# Designing a minibinder for a cyanobacterial c-type cytochrome

The target is a c-type cytochrome from Cyanophyceae.

Target sequence: MVGVPDRALAINVPQGAELFNSNCARCHINGQNLILPDKNLQYDTLQTYQMNSVEAIAHQIRHGKNIMPAFGDQFSPEQLENIATYVLMNAQQGWNAVAQSPSP

Starting binder sequence: QYNNFKPGELSDKEFLEKMVEILVEVGTKEELRKSIKEFDKQAPLLNKEVGYDKAFIEKMKKKKRKKIAQ

Structure prediction before any mutation:
Amino acid sequence: MVGVPDRALAINVPQGAELFNSNCARCHINGQNLILPDKNLQYDTLQTYQMNSVEAIAHQIRHGKNIMPAFGDQFSPEQLENIATYVLMNAQQGWNAVAQSPSP
Amino acid sequence: QYNNFKPGELSDKEFLEKMVEILVEVGTKEELRKSIKEFDKQAPLLNKEVGYDKAFIEKMKKKKRKKIAQ
């Protein structure tokens, strides 16, 4: 109740999945990177670049990096957190266990 | 280095094509070869989940192959 008026406190993984699939999967399908395949979203890669946290992933989506453009004008901080949580959870599960059905 | 564009203003195809054009412009031949292999690996999911038809995927790969051949 305090600070979150909705039934979803601060984390909405189904929304994160929807936003990822409609905005990020164009390049990041199955946690990969169609453009720079070595800079993918697999957990070992995230660990290597110290990106294995919701905060770090959300920061990169907001600001962009190298070829990846910034999405900060497109997503609210809450949406960024939801996308980043979806990415981290899938990375921890190997990207095949959860991505089968992103619908609620 | 990379272009100033707003990703929310582009369709899926326009966005991917823009990103491929940037890679062709600034990427090494090895990076281009790796990207082609990744397109091959992901092609079924790209078609099923994103809606990229096979002709579009092949067009994007050909842009990269053309640069490699130069």

Every structure here is a computed model of target and binder together, and every binding outcome is a prediction, not a measurement.

## Helices 1 and 2 against the target's loops

The first mutant combines M19A and Q42L. In the binder's helix 1, M19 packs against target I35, I67 and P69, while Q42, in helix 2, lies against target I29 and L34. The predicted change in binding is an increase, and this becomes the parent sequence. A19 keeps only target I35, and L42 meets target Q32 and L34. Elsewhere, binder L16 reaches target L34 and binder K6 forms a salt bridge with target D73. A smaller residue may let helix 1 settle, or leucine may suit the nonpolar surface; the pair cannot be separated.

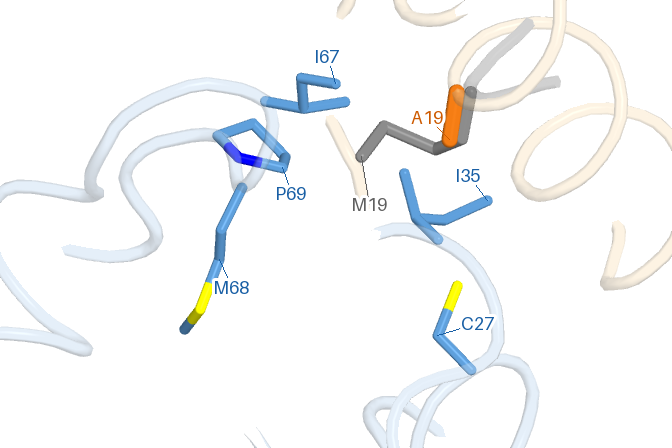
Close-up of M19A with target I35, I67 and P69, showing the old side chain in gray, the new one in orange and the target's residues in blue. The close-ups each come from a single predicted structure, whose polar contacts are dashed; the text goes by what most predictions agree on, which may be fewer bonds.

Next come L23A and L45M. Binder L23 rests on target I35 and I67, and L45 on target I29 and N30. Swapping these in is predicted to leave a much weaker binder, so the parent stays. M45 keeps both partners, but A23 only grazes the two isoleucines, and binder L16 and L42 lose target L34. Lost hydrophobic packing at position 23 is the likelier cause, though it is not tested alone.

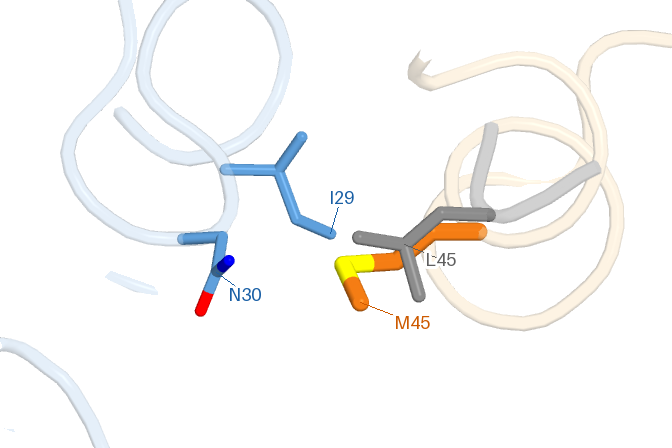
Close-up of L45M with target I29 and N30.

Consider G8A with E38W. G8, in the binder's opening loop, hydrogen-bonds through its backbone to target Q74, and E38, in helix 2, lies on target L34 and P37. Predicted binding worsens sharply, and the pair is set aside. The model finds no reliable placement for the binder, so there are no new contacts to read. The loop may need glycine's backbone freedom, or tryptophan may be too bulky.

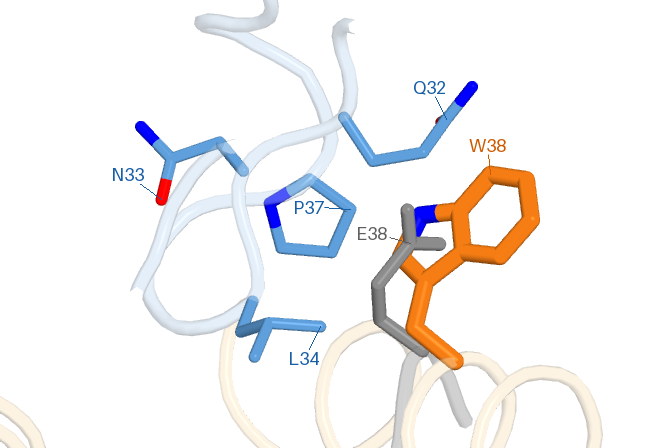
Close-up of E38W with target Q32, N33, L34 and P37.

The next mutant carries F39M and K64M. Binder F39 packs against target L34, whereas K64, in helix 3, has no lasting contact with the target. Predicted affinity rises relative to the parent, and both substitutions are carried forward. M39 still touches target L34, and M64 stays out of contact. Binder S35 picks up target I35, while the K6 salt bridge disappears. Flexible methionine may fit better than a rigid ring, but the contacts do not settle which substitution helps.

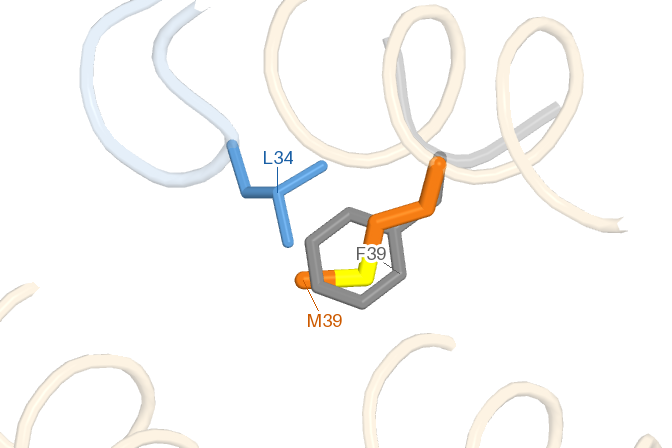
Close-up of F39M with target L34.

## The opening loop and the length of helix 2

F5L is paired with L45D. The binder's F5 sits on target P69, and L45 on target I29 and N30. This mutant is one to drop, with far weaker predicted binding. L5 loses its hold on the target, and D45 trades its packing for a hydrogen bond to target N30. Aromatic rings stack well on proline, and aspartate is a poor partner for isoleucine, so either change could be costly.

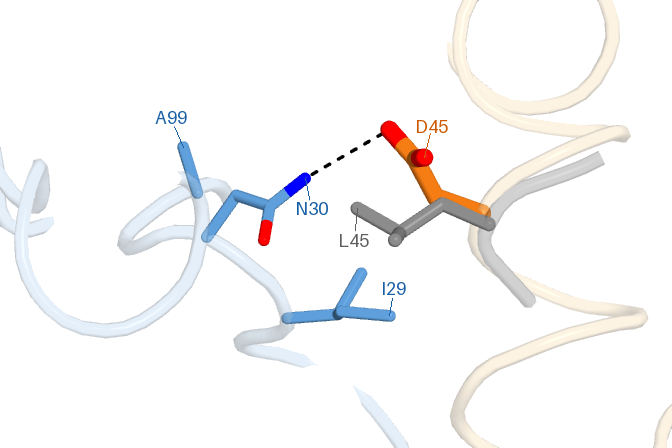
Close-up of L45D with target I29, N30 and A99.

K34E alone reverses a charge in helix 2, where binder K34 packs on target P37 and forms a salt bridge with target D38. Carrying it, the binder is predicted to bind about as well as the parent, which is retained. E34 keeps the proline contact and loses the salt bridge. That charge pair apparently contributes little, as is common when water competes for both partners.

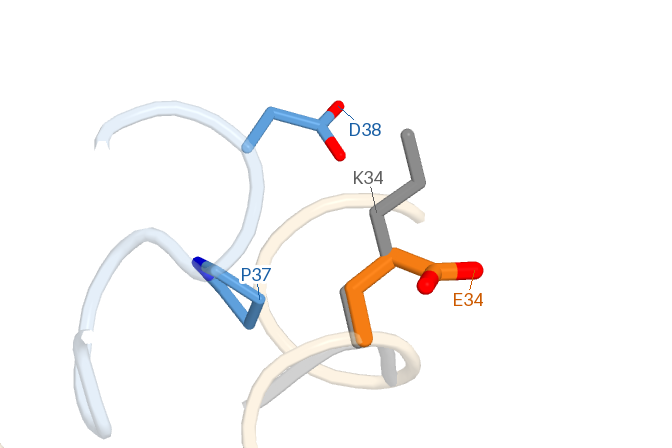
Close-up of K34E with target P37 and D38.

Another mutant joins N3E with K34N. Binder N3 only brushes target I67 and P69, and K34 again starts on target P37 and D38. The computed effect on binding is a decrease, so neither is kept. E3 makes no persistent contact, and N34 holds only the proline. Since K34E sheds the same salt bridge harmlessly, the cost more likely comes from the new charge at position 3 or from asparagine's weak helix preference.

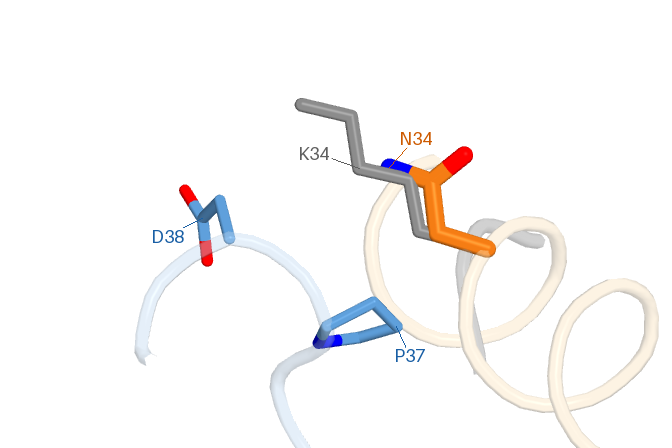
Close-up of K34N with target P37 and D38.

Next are L23Y and S35L. Binder L23 touches target I35 and I67, while binder S35 hydrogen-bonds to the backbone of target L34 and packs on target I35. Introducing both is expected to weaken binding greatly, and the parent stands. No dependable docked arrangement emerges. Both new side chains are larger and may crowd target I35, and leucine cannot make serine's side-chain hydrogen bond.

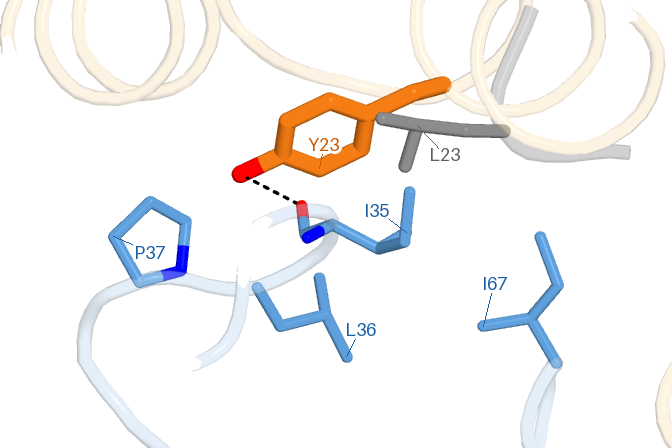
Close-up of L23Y with target I35, L36, P37 and I67.

Now take E38L, at the binder glutamate that lies across target L34 and P37. It improves predicted binding and joins the parent sequence. L38 keeps both contacts and adds target Q32, although binder S35 no longer packs on target I35. Here one substitution earns the credit. Leucine probably covers this nonpolar patch without the cost of shielding a charge from water, and with less bulk than the tryptophan tried earlier.

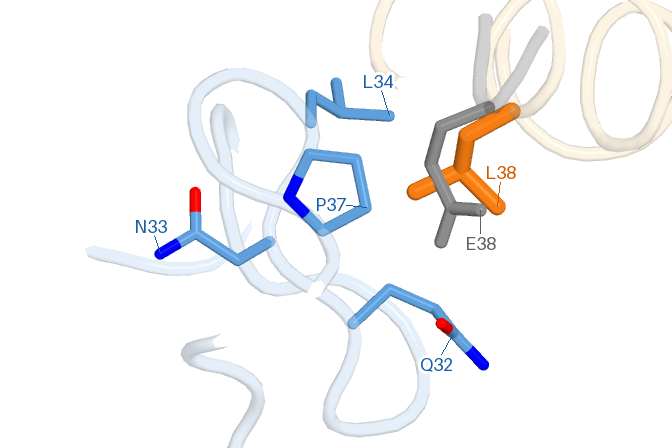
Close-up of E38L with target Q32, N33, L34 and P37.

F5R is tried together with K34E. Binder F5 stacks on target P69, and K34 contacts target P37 and D38, salt bridge included. Modeled affinity falls far below the parent's, and the mutant is discarded. R5 finds no stable partner, while E34 keeps just the proline. K34E was neutral in an earlier parent, which points to F5R. Both mutants that replace F5 lose target P69, suggesting that the ring matters.

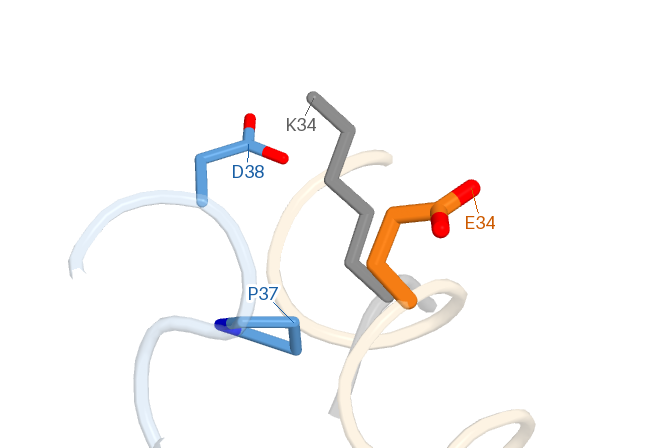
Close-up of K34E with target P37 and D38.

## The edges of the helical face

V26G and E49K alter two peripheral positions. Binder V26, in helix 1, has no regular target contact, and E49, in helix 2, just grazes target I29. The mutant is predicted to bind less well and is dropped. G26 remains out of contact, and K49 now packs on target I29, so the contacts do not explain the decline. Glycine may loosen the helix.

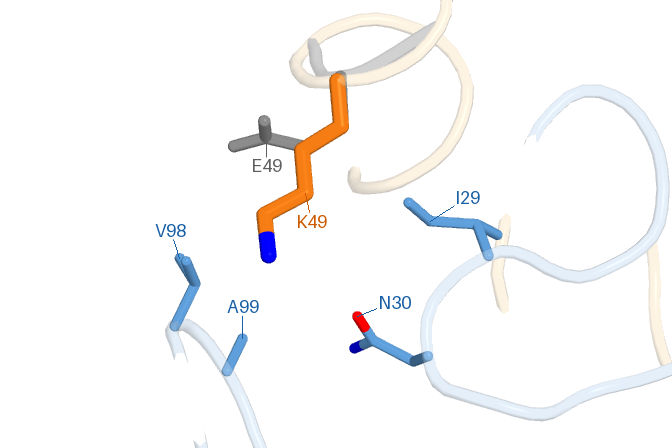
Close-up of E49K with target I29, N30, V98 and A99.

I22V and Y52H each shrink a side chain. Binder I22 rests on target I67, while Y52, in the loop after helix 2, packs on target R26 and hydrogen-bonds to its backbone. With both, the binder is predicted to be weaker than the parent, which remains. V22 still meets target I67, and H52 keeps the hydrogen bond but loses the packing. Binder Y2 gains a backbone hydrogen bond to target N66, and binder V50 reaches target R26, but these seemingly fail to offset the smaller side chains.

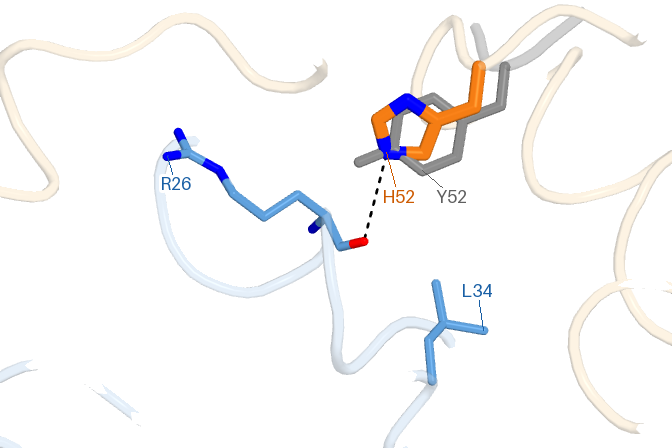
Close-up of Y52H with target R26 and L34.

## Around target L34 and I35

The next mutant has A19Y and L46D. Binder A19 sits against target I35, and L46, in helix 2, against target L34. The prediction is a large decrease in binding, so the parent is unchanged. The binder has no well-defined position in the model. Tyrosine may overfill the space at position 19, and aspartate puts a charge beside a hydrophobic side chain; either could be enough.

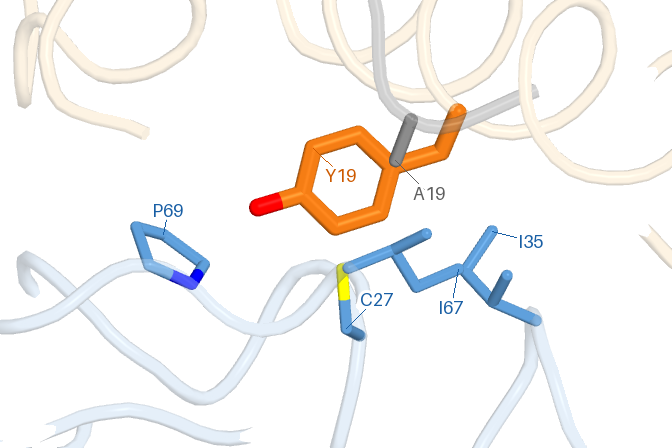
Close-up of A19Y with target C27, I35, I67 and P69.

## Around target R26 and the flanking contacts

P7K changes a single residue in the binder's opening loop. P7 packs against target P69 and F71, and its backbone hydrogen-bonds to target R26. Swapping in lysine leaves a far weaker binder in the prediction, and it is not kept. K7 holds none of these contacts. Proline probably both supplies a compact nonpolar surface and fixes the loop's shape, jobs that flexible, charged lysine does poorly.

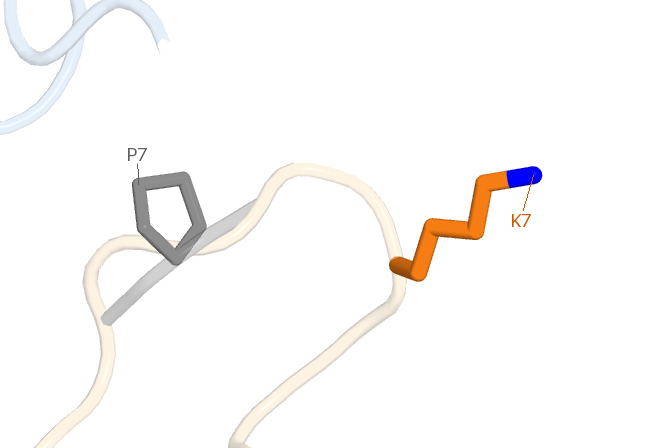
Close-up of P7K, with the parent binder laid onto the new pose and no target residues drawn.

Consider D12Y with E31F. Binder D12, in helix 1, packs on target R26 and forms a salt bridge with it, while E31, in helix 2, touches target L36. Computed binding worsens greatly, and the parent is retained. The model cannot place this binder with confidence. Losing the arginine's charge partner is a plausible cause, though two new aromatic rings could also disturb the fit.

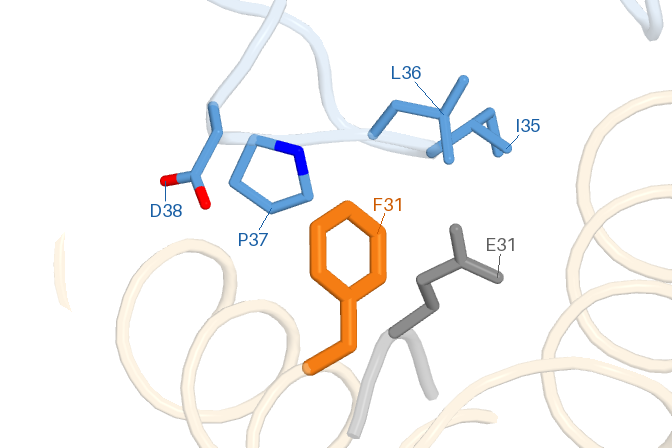
Close-up of E31F with target I35, L36, P37 and D38.

D12E lengthens that same binder side chain, the salt-bridge partner of target R26, by one carbon. Predicted affinity decreases relative to the parent, so aspartate stays. E12 only skims target S22 and R26, and the salt bridge is gone. Binder L16 also loses target I35, while binder V50 gains target R26. The charge is unchanged, so this site seems to depend on aspartate's shorter reach.

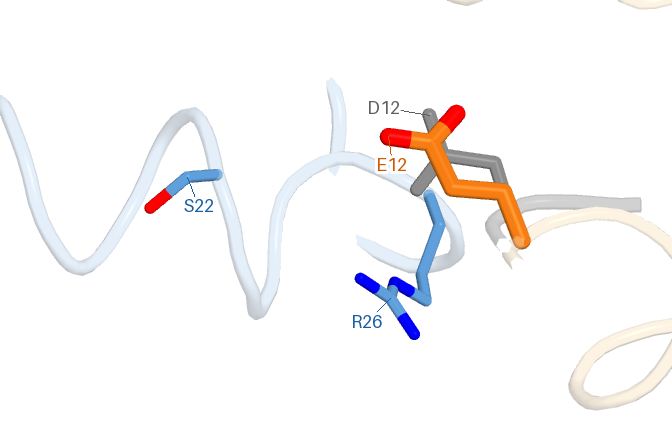
Close-up of D12E with target S22 and R26.

Y2L lies near the binder's N-terminus, where Y2 packs against target N66 and I67. The prediction shows no real gain or loss, and the parent keeps its tyrosine. L2 gives up target I67 but still packs on target N66 and adds a backbone-to-backbone hydrogen bond with it. The exchange may roughly balance, suggesting that this position does not need a ring.

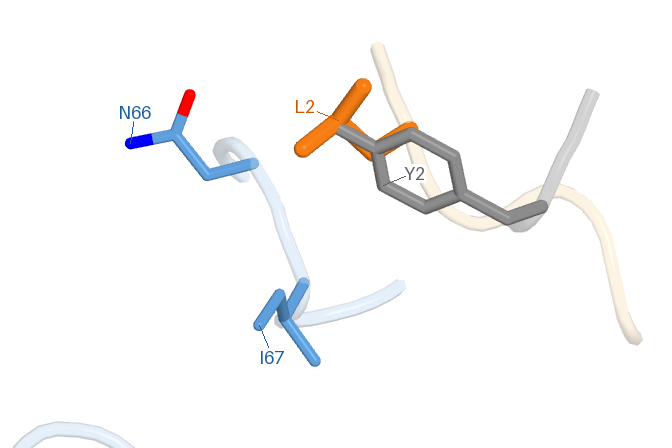
Close-up of Y2L with target N66 and I67, with the parent binder laid onto the new pose.

V26I is combined with L45F. Binder V26 makes no sustained target contact, and L45 lies on target I29 and N30. Carrying both, the binder is expected to be weaker than the parent, and neither is adopted. I26 just reaches target I67, and F45 keeps leucine's partners. The contacts offer no clear reason, but added hydrophobic bulk evidently does not guarantee a better fit.

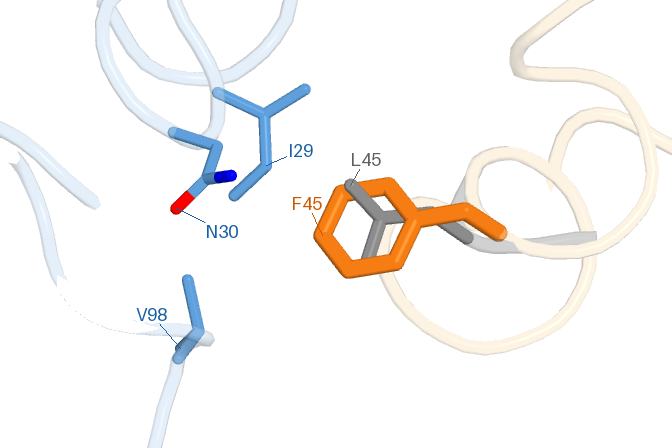
Close-up of L45F with target I29, N30 and V98.

## What this target wants from a binder

The best design carries M19A, E38L, F39M, Q42L and K64M. Its modeled interface is confident, and its predicted binding is far better than that of the starting design.

Final binder sequence: QYNNFKPGELSDKEFLEKAVEILVEVGTKEELRKSIKLMDKLAPLLNKEVGYDKAFIEKMKKKMRKKIAQ

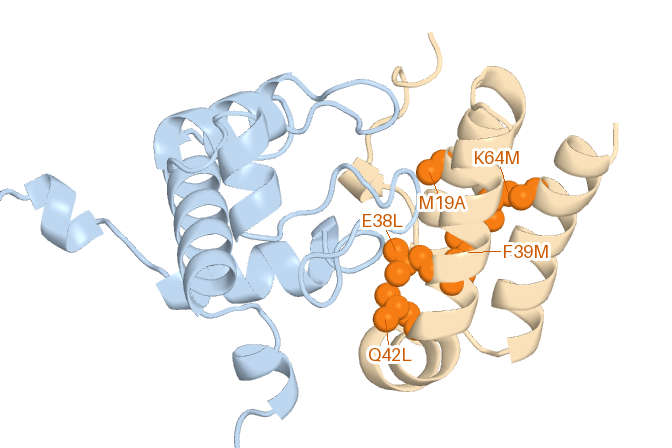
The whole final complex, with the target in pale blue, the binder in pale orange and the side chains that differ from the start as orange spheres.

The predictions favor well-fitted nonpolar side chains over the target's L34, I35, P37 and I67. Binder L38 has the most direct support. Small A19, flexible M39 and L42 arrived in paired substitutions, and binder L16, I22, L23 and L46 complete the surface. At target I29 and N30, no mutant replacing binder L45 does better, though each carries a second change.

Around target R26, P69 and F71, the predictions favor proline at binder position 7, aspartate at 12 and probably aromatic rings at 5 and 52. Binder F15 also packs here but is untested. G8 and S35 supply hydrogen bonds and are safest left alone. Binder positions 2 and 34 appear more tolerant, and the salt bridge to target D38 seems dispensable.

The changes to avoid are charged residues in place of nonpolar contacts, a longer acid at position 12 and, judging from paired substitutions, large rings at binder positions 19, 23 and 38.